# Substitutions in a nanobody against FliW

The target is the flagellar assembly factor FliW from Microbacteriaceae.

Target sequence: MNLTFIAPPPGFDPHTVFDLTTVEGAAGLYTLEDVDGADLRLFLVAPQLFVPDYSPELTTEHFAPLGAADASDVDVFVVASIEDGAPVVNLLAPILVNPSTLSATQVILDEKDWPLRAELIRPAA

Starting nanobody, numbered sequentially along the chain: QVQLVESGGGSVQAGGSLRLSCAASGSTLSNYNVAWFRQAPGKGREGVAVIQMGPQYVDAVKGRFTISQDNAKNTLYLQMNSLKPEDTAMYYCAAYSLADLWRPVFSTDGIDYWGQGTQVTVSS

The predicted pose of the binder on its target:
């Protein structure tokens, strides 16, 4: 899926165009890679598989810039990383994707104290 | 299947530098987590550096070694600076599945592919 961010994600200036690709053998895991081959890559997870209690409240300010009429029109992803040898996710700053417009943005949530680093829970087999 | 071939080893005096290369064939390295391991005489194989959601290093090499990957050349690198006699070992390139998120990062269990190794010898 070729996505255009409405602004470069933090740390990726000036890049706004990325490929979102599934990871074979790992349902709910994705790579987000710059399309110009600059070796810029993030790992994203679909949080419903790994953090079932994560239910962020999205506002019109979050989703309207993506051309979405309401929160149900966007998909939510969270950035995964390794902390102290273990996988963690950033629940405070999800990436929103409108699959109809192929636009994306990273937002900072302020409705609840979502953690910057949450344990990535292995899904049940 | 992936084949991994290391090069760039050799002998160097303490304080010197070496750059190891690992050329991959049979598949694209960007489809894997990639790592360097080492084995000193009489010891088990231990982790050195890995690219798994970014670079990770063991404490013994932080600030001295840099792992990097050139996807256009399908090659993994280890830049080793400020080398010490205790860095003397056979160095191995390794690759394992991107799906292996919950295994210990520097475990030798779960490595899918190993290179044959390149010797690094650091003299006093």
């Amino acid at each position: 899926m070729n996505l255009t961010f409405i602004a470069p994600p933090p740390g990726f200036d000036p890049h706004t165009v990325f490929d979102l690709t599934t990871v074979e053998g790992a349902a709910g895991l994705y790579t987000l890679e710059d399309v110009d081959g600059a070796d810029l890559r993030l790992f994203l997870v679909a949080p419903q598989l790994f953090v079932p209690d994560y239910s962020p409240e999205l506002t019109t300010e979050h989703f309207a810039p993506l051309g979405a009429a309401d929160a149900s029109d966007v998909d939510v992803f969270v950035v995964a990383s390794i902390e102290d040898g273990a996988p963690v996710v950033n629940l405070l700053a999800p990436i929103l994707v409108n699959p109809s417009t192929l636009s994306a943005t990273q937002v900072i949530l302020d409705e609840k104290d979502w953690p910057l680093r949450a344990e990535l829970i292995r899904p049940a087999a | 299947q992936v084949q991994l071939v290391e090069s760039g080893g050799g002998s160097v005096q303490a304080g010197g530098s070496l750059r190891l290369s690992c050329a991959a064939s049979g598949s694209t390295l960007s489809n894997y987590n990639v790592a360097w391991f080492r084995q000193a005489p009489g010891k088990g194989r231990e982790g050195v550096a890995v690219i798994q959601m970014g670079p990770q290093y063991v404490d013994a090499v932080k600030g001295r070694f840099t792992i990097s990957q050139d996807n256009a050349k399908n090659t993994l690198y280890l830049q080793m600076n400020s080398l010490k006699p205790e860095d003397t070992a056979m160095y191995y390139c390794a690759a394992y599945s991107l799906a292996d998120l919950w295994r210990p990062v520097f475990s030798t269990d779960g490595i899918d592919y190993w290179g044959q190794g390149t010797q690094v010898t650091v003299s006093s």

All structures and binding effects here were computed, not measured, and may be mistaken.

## Round 1: Met53Ile

Met53, in the binder's CDR2, lay against FliW's Phe43, Ala80, Ser81 and Ile82. With Met53Ile, predicted binding came out weaker than for the starting design, which remained the template, the best design so far. The variant could not be placed reliably. Isoleucine is also hydrophobic, but it branches near the backbone, which may have hindered its fit.

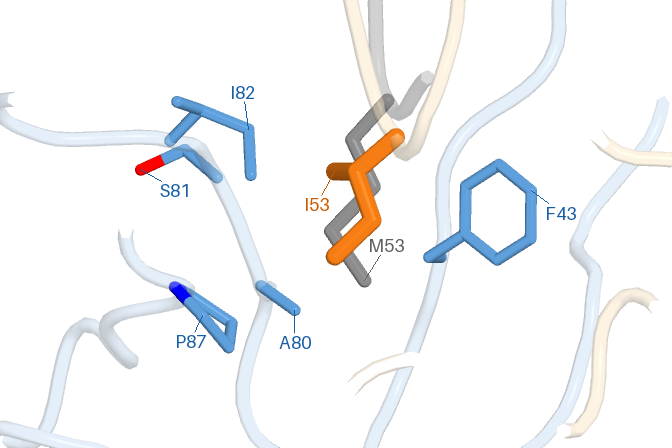
Met53Ile near target Phe43, Ala80 and Ile82, with the old side chain gray, the new one orange and target residues blue. Each close-up shows one of several predicted models, with close polar atoms joined by dashes; the text counts only contacts that most of the models share.

## Round 2: Leu101Ser/Trp102Lys

In CDR3, Leu101 touched the target's Leu29, while Trp102 covered Phe50, Pro87 and Leu120 through Pro123 and hydrogen-bonded to the Leu120 backbone. Leu101Ser/Trp102Lys made predicted binding weaker and was dropped. No trustworthy complex emerged. Small polar and charged side chains probably suited this largely nonpolar patch poorly, though their effects could not be separated.

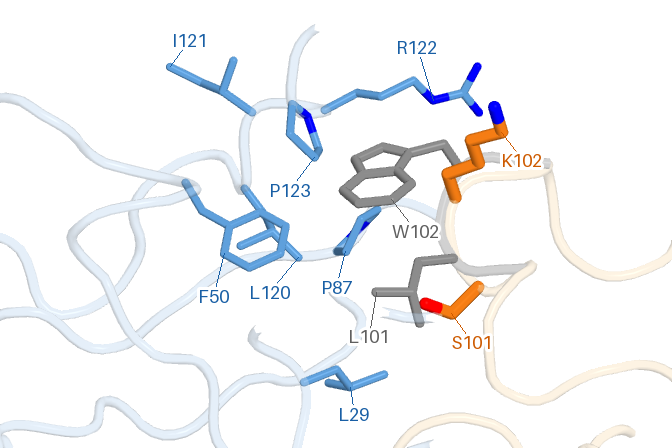
Leu101Ser/Trp102Lys laid onto the template's pose, near target Leu29, Phe50 and Leu120.

## Round 3: Leu98Pro

Leu98 of CDR3 rested on FliW's Val23 and Phe43. With Leu98Pro, the modelled complex seemed more loosely bound, so leucine stayed. The variant's position was uncertain. Proline lacks leucine's reach and restricts the backbone, and either could have disturbed the contact.

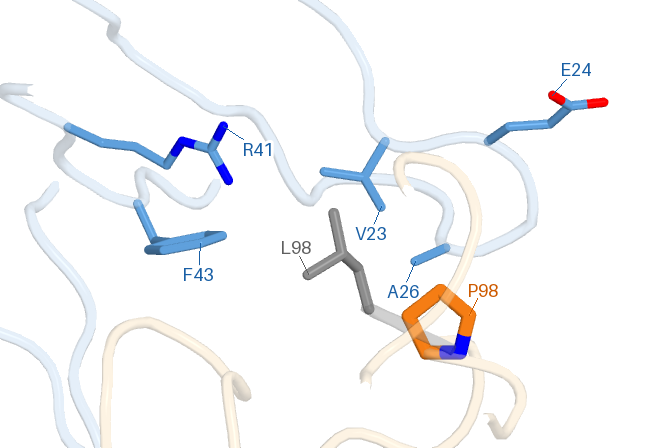
Leu98Pro near target Val23 and Phe43.

## Round 4: Ser30Arg

Ser30, in CDR1, made a backbone hydrogen bond to the target's Arg41. Predicted binding by the Ser30Arg variant far surpassed that of the template, which it replaced. Arginine kept that bond, packed against FliW's Glu33 and Arg41, and formed a salt bridge with Glu33. These additions apparently outweighed the nearby positive charge of Arg41.

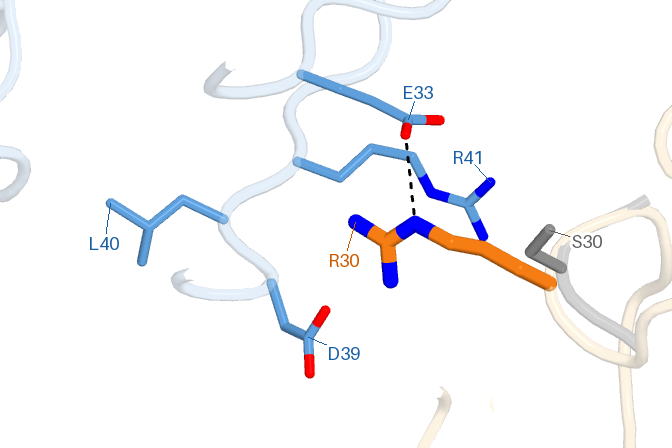
Ser30Arg near target Glu33, Asp39 and Arg41.

## Round 5: Met53Leu/Leu101Ile

The binder's Met53 contacted FliW's Phe43 and Ala80 through Ile82, and Leu101 contacted Leu29. Relative to the template, Met53Leu/Leu101Ile strengthened the computed association, and both substitutions were carried forward.

Leu53 met the target's Phe43, Ser81 and Pro87, while Ile101 stayed on Leu29. The binder's Leu98 also touched FliW's Val23, although its Asp70 came near the like-charged target Asp39. Better nonpolar fit was a plausible cause, but neither substitution could be credited alone.

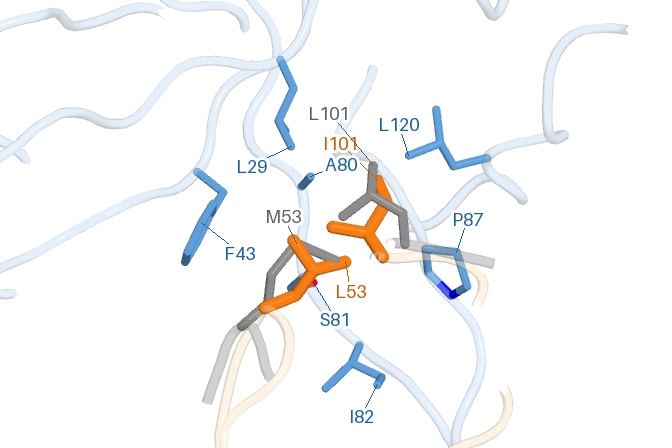
Met53Leu/Leu101Ile near target Leu29, Phe43 and Pro87.

## Round 6: Leu53Gln

The binder's Leu53 sat against the target's Phe43, Ser81 and Pro87. With Leu53Gln, predicted binding came out much weaker than for the template, and leucine was retained. No dependable binding position was found. Glutamine is similar in size, so the likely problem was a polar amide among nonpolar neighbors.

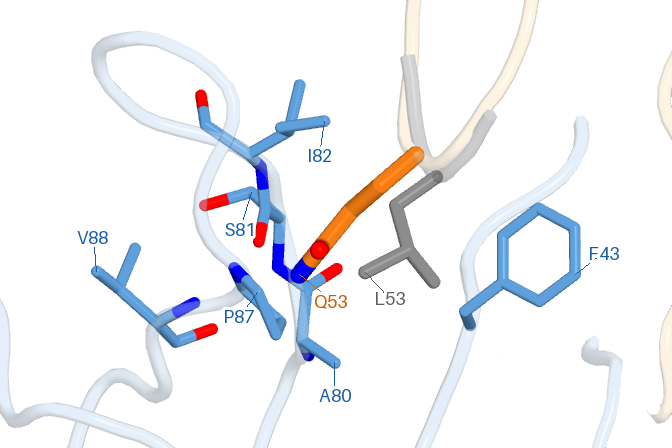
Leu53Gln laid onto the template's pose, near target Phe43, Ser81 and Pro87.

## Round 7: Gln52Arg/Gln56Tyr

In CDR2, Gln52 only grazed FliW's Ile82, while Gln56 packed on it and hydrogen-bonded to the Gly85 backbone. Gln52Arg/Gln56Tyr made predicted binding stronger, giving a new template.

Tyr56 spread across the target's Ile82, Asp84 and Gly85, whereas Arg52 merely brushed Ile82 and Gly85. Elsewhere, the binder's Arg30 gained packing on FliW's Asp39 and Arg41, its Asn71 packed on Asp39, and its Trp102 lost the hydrogen bond to Leu120. The ring's broader coverage may have helped, but the pair was tested together.

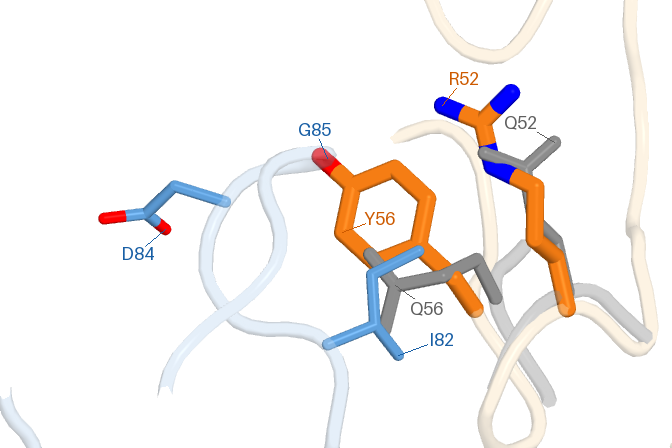
Gln52Arg/Gln56Tyr near target Ile82, Asp84 and Gly85.

## Round 8: Leu53Ser

In this template, Leu53 touched FliW's Phe43, Ala80, Ser81 and Pro87. With Leu53Ser, the modelled complex seemed far more loosely bound, and the substitution was discarded.

Serine touched the target's Leu42 and hydrogen-bonded to the backbones of Phe43 and Ala80. The binder's Tyr32 and Tyr56 also gained hydrogen bonds, but its Arg30 lost packing on FliW's Asp39 and Arg41. The new polar contacts apparently could not replace the lost packing.

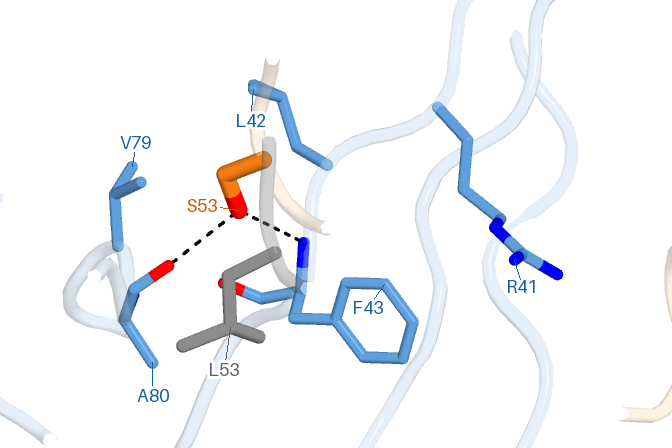
Leu53Ser with the earlier binder laid onto the new pose, near target Leu42, Phe43 and Ala80.

## Round 9: Val58Ala/Trp102Phe

Val58, in CDR2, had no consistent target contact, while Trp102 lay on FliW's Phe50, Pro87 and Leu120 through Arg122. Predicted binding by the Val58Ala/Trp102Phe variant resembled that of the template, which was kept. Ala58 likewise made no lasting contact. Phe102 preserved tryptophan's partners and added the target's Pro123, suggesting that a smaller aromatic ring sufficed.

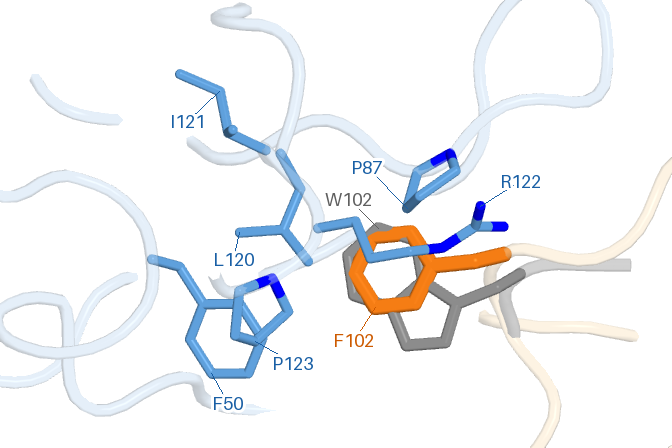
Trp102Phe near target Phe50, Pro87 and Leu120 through Pro123.

## Round 10: Leu98Thr

The binder's Leu98 now rested on the target's Phe43. Relative to the template, Leu98Thr greatly weakened the computed association and was not adopted. The variant had no reliable placement. Threonine, like proline, is shorter than leucine, so both results suggested a need for nonpolar reach toward Phe43.

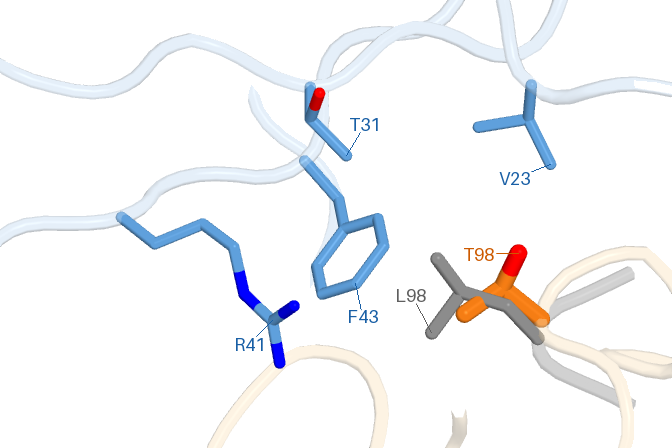
Leu98Thr near target Val23 and Phe43.

## Round 11: Leu53Ile/Tyr56Gln

The binder's Leu53 contacted FliW's Phe43, Ala80, Ser81 and Pro87, and Tyr56 covered Ile82, Asp84 and Gly85. With Leu53Ile/Tyr56Gln, predicted binding came out weaker, leaving the template unchanged.

Ile53 traded the target's Pro87 for Ile82, and Gln56 retained only Ile82. The binder's Arg30, Trp102 and Val105 also lost packing on FliW's Asp39, Pro87 and Gly85, respectively. Thinner coverage probably mattered, and either substitution could have contributed.

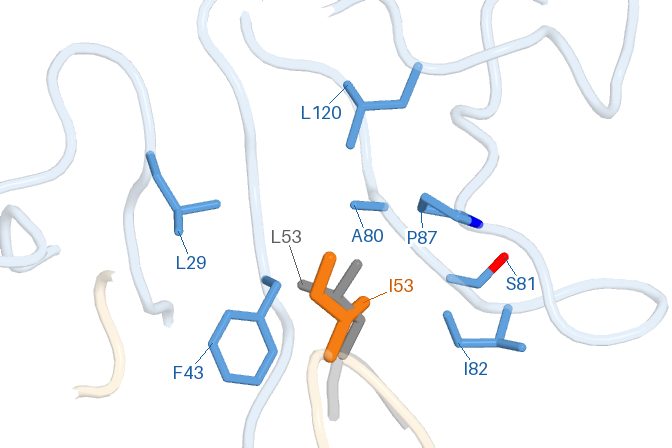
Leu53Ile near target Phe43, Ala80, Ile82 and Pro87.

## Round 12: Tyr56Phe/Ile101Tyr

The binder's Tyr56 lay over the target's Ile82, Asp84 and Gly85, and Ile101 touched Leu29. Tyr56Phe/Ile101Tyr made predicted binding weaker and was set aside. Phe56 kept the same partners, and Tyr101 reached FliW's Pro87 as well as Leu29, so the contacts did not explain the decline. The missing hydroxyl at 56 or extra bulk at 101 might have been responsible.

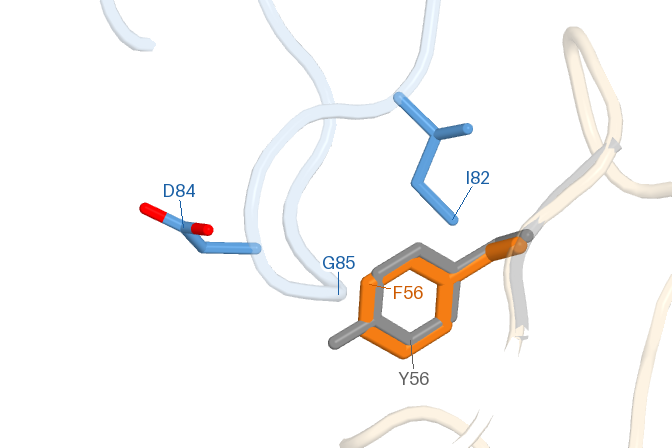
Tyr56Phe near target Ile82, Asp84 and Gly85.

## Round 13: Leu53Arg/Tyr56Asn

Leu53 and Tyr56 of the binder together covered FliW from Phe43 and Ala80 across to Gly85 and Pro87. With Leu53Arg/Tyr56Asn, the modelled complex seemed much more loosely bound, and the template stood. The variant could not be positioned with confidence. A charge at the nonpolar 53 site and loss of the ring at 56 were both plausible causes.

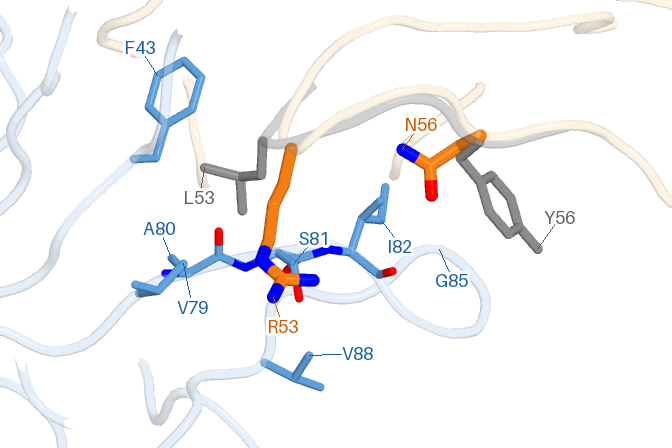
Leu53Arg/Tyr56Asn laid onto the template's pose, near target Phe43, Ile82 and Gly85.

## Round 14: Trp102Phe

The binder's Trp102 packed against the target's Phe50, Pro87 and Leu120 through Arg122. Predicted binding by the Trp102Phe variant resembled that of the template, so tryptophan stayed. Phenylalanine again kept these contacts and added FliW's Pro123. As in round 9, the binder's Arg52 gained a hydrogen bond to the target's Gly85 backbone, while its Arg30 lost packing on Asp39. Either ring appeared adequate.

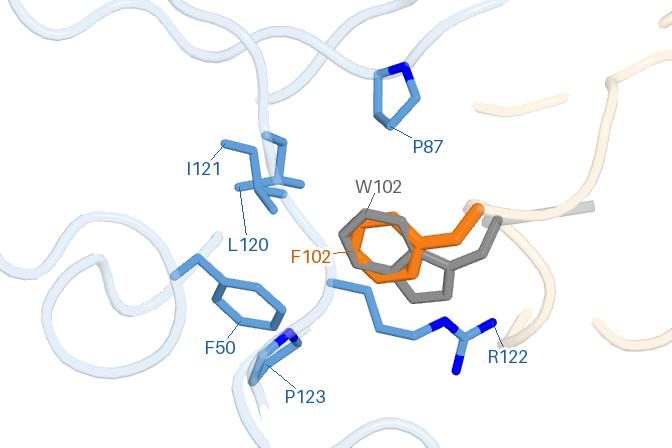
Trp102Phe near target Phe50, Pro87 and Leu120 through Pro123.

## Round 15: Val58Ala

The binder's Val58 had no persistent contact with FliW. Relative to the template, Val58Ala left the computed association about the same and was not kept. Alanine made no steady contact either, which probably explained the neutral result.

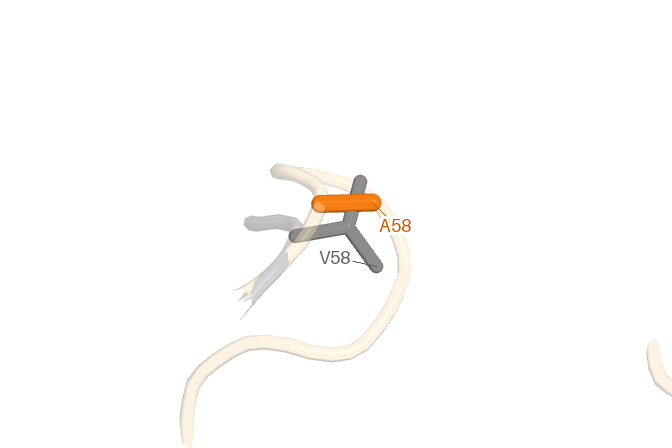
Val58Ala, with no target residue close enough to draw.

## The final design and FliW's preferences

The best design was the template from round 7, carrying Ser30Arg/Gln52Arg/Met53Leu/Gln56Tyr/Leu101Ile. Its interface was modelled with confidence, and its predicted binding was far stronger than the starting nanobody's.

Final sequence: QVQLVESGGGSVQAGGSLRLSCAASGSTLRNYNVAWFRQAPGKGREGVAVIRLGPYYVDAVKGRFTISQDNAKNTLYLQMNSLKPEDTAMYYCAAYSLADIWRPVFSTDGIDYWGQGTQVTVSS

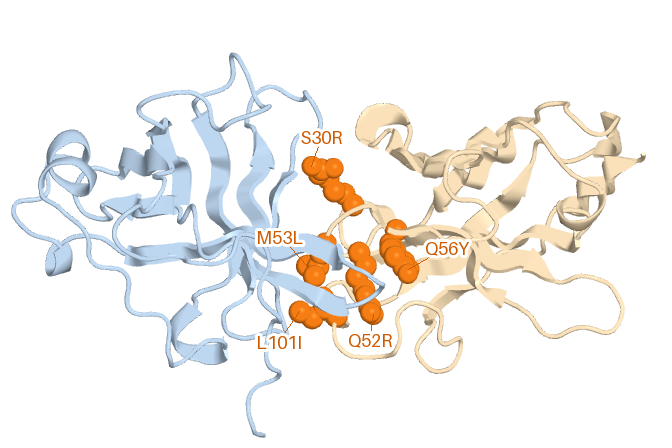
The final complex, with FliW pale blue, the nanobody pale orange and side chains that differ from the start as orange spheres.

The predictions favored a nonpolar core on the binder: leucine at 53 against FliW's Phe43, Ala80 and Pro87, leucine at 98 against Phe43, and tryptophan or phenylalanine at 102 against Phe50 and the Leu120 region. Arginine at 30, paired with the target's Glu33, gave the clearest predicted gain from a single substitution. Tyrosine at 56, over FliW's Ile82, Asp84 and Gly85, and an aliphatic residue at 101, on Leu29, were also favored, though only paired substitutions supported them. Position 58 accepted valine or alanine.

The predictions argued against polar residues or isoleucine at 53, proline or threonine at 98, and replacing 101 and 102 together with polar or charged side chains. Above all, they favored preserving nonpolar packing, even over gaining hydrogen bonds.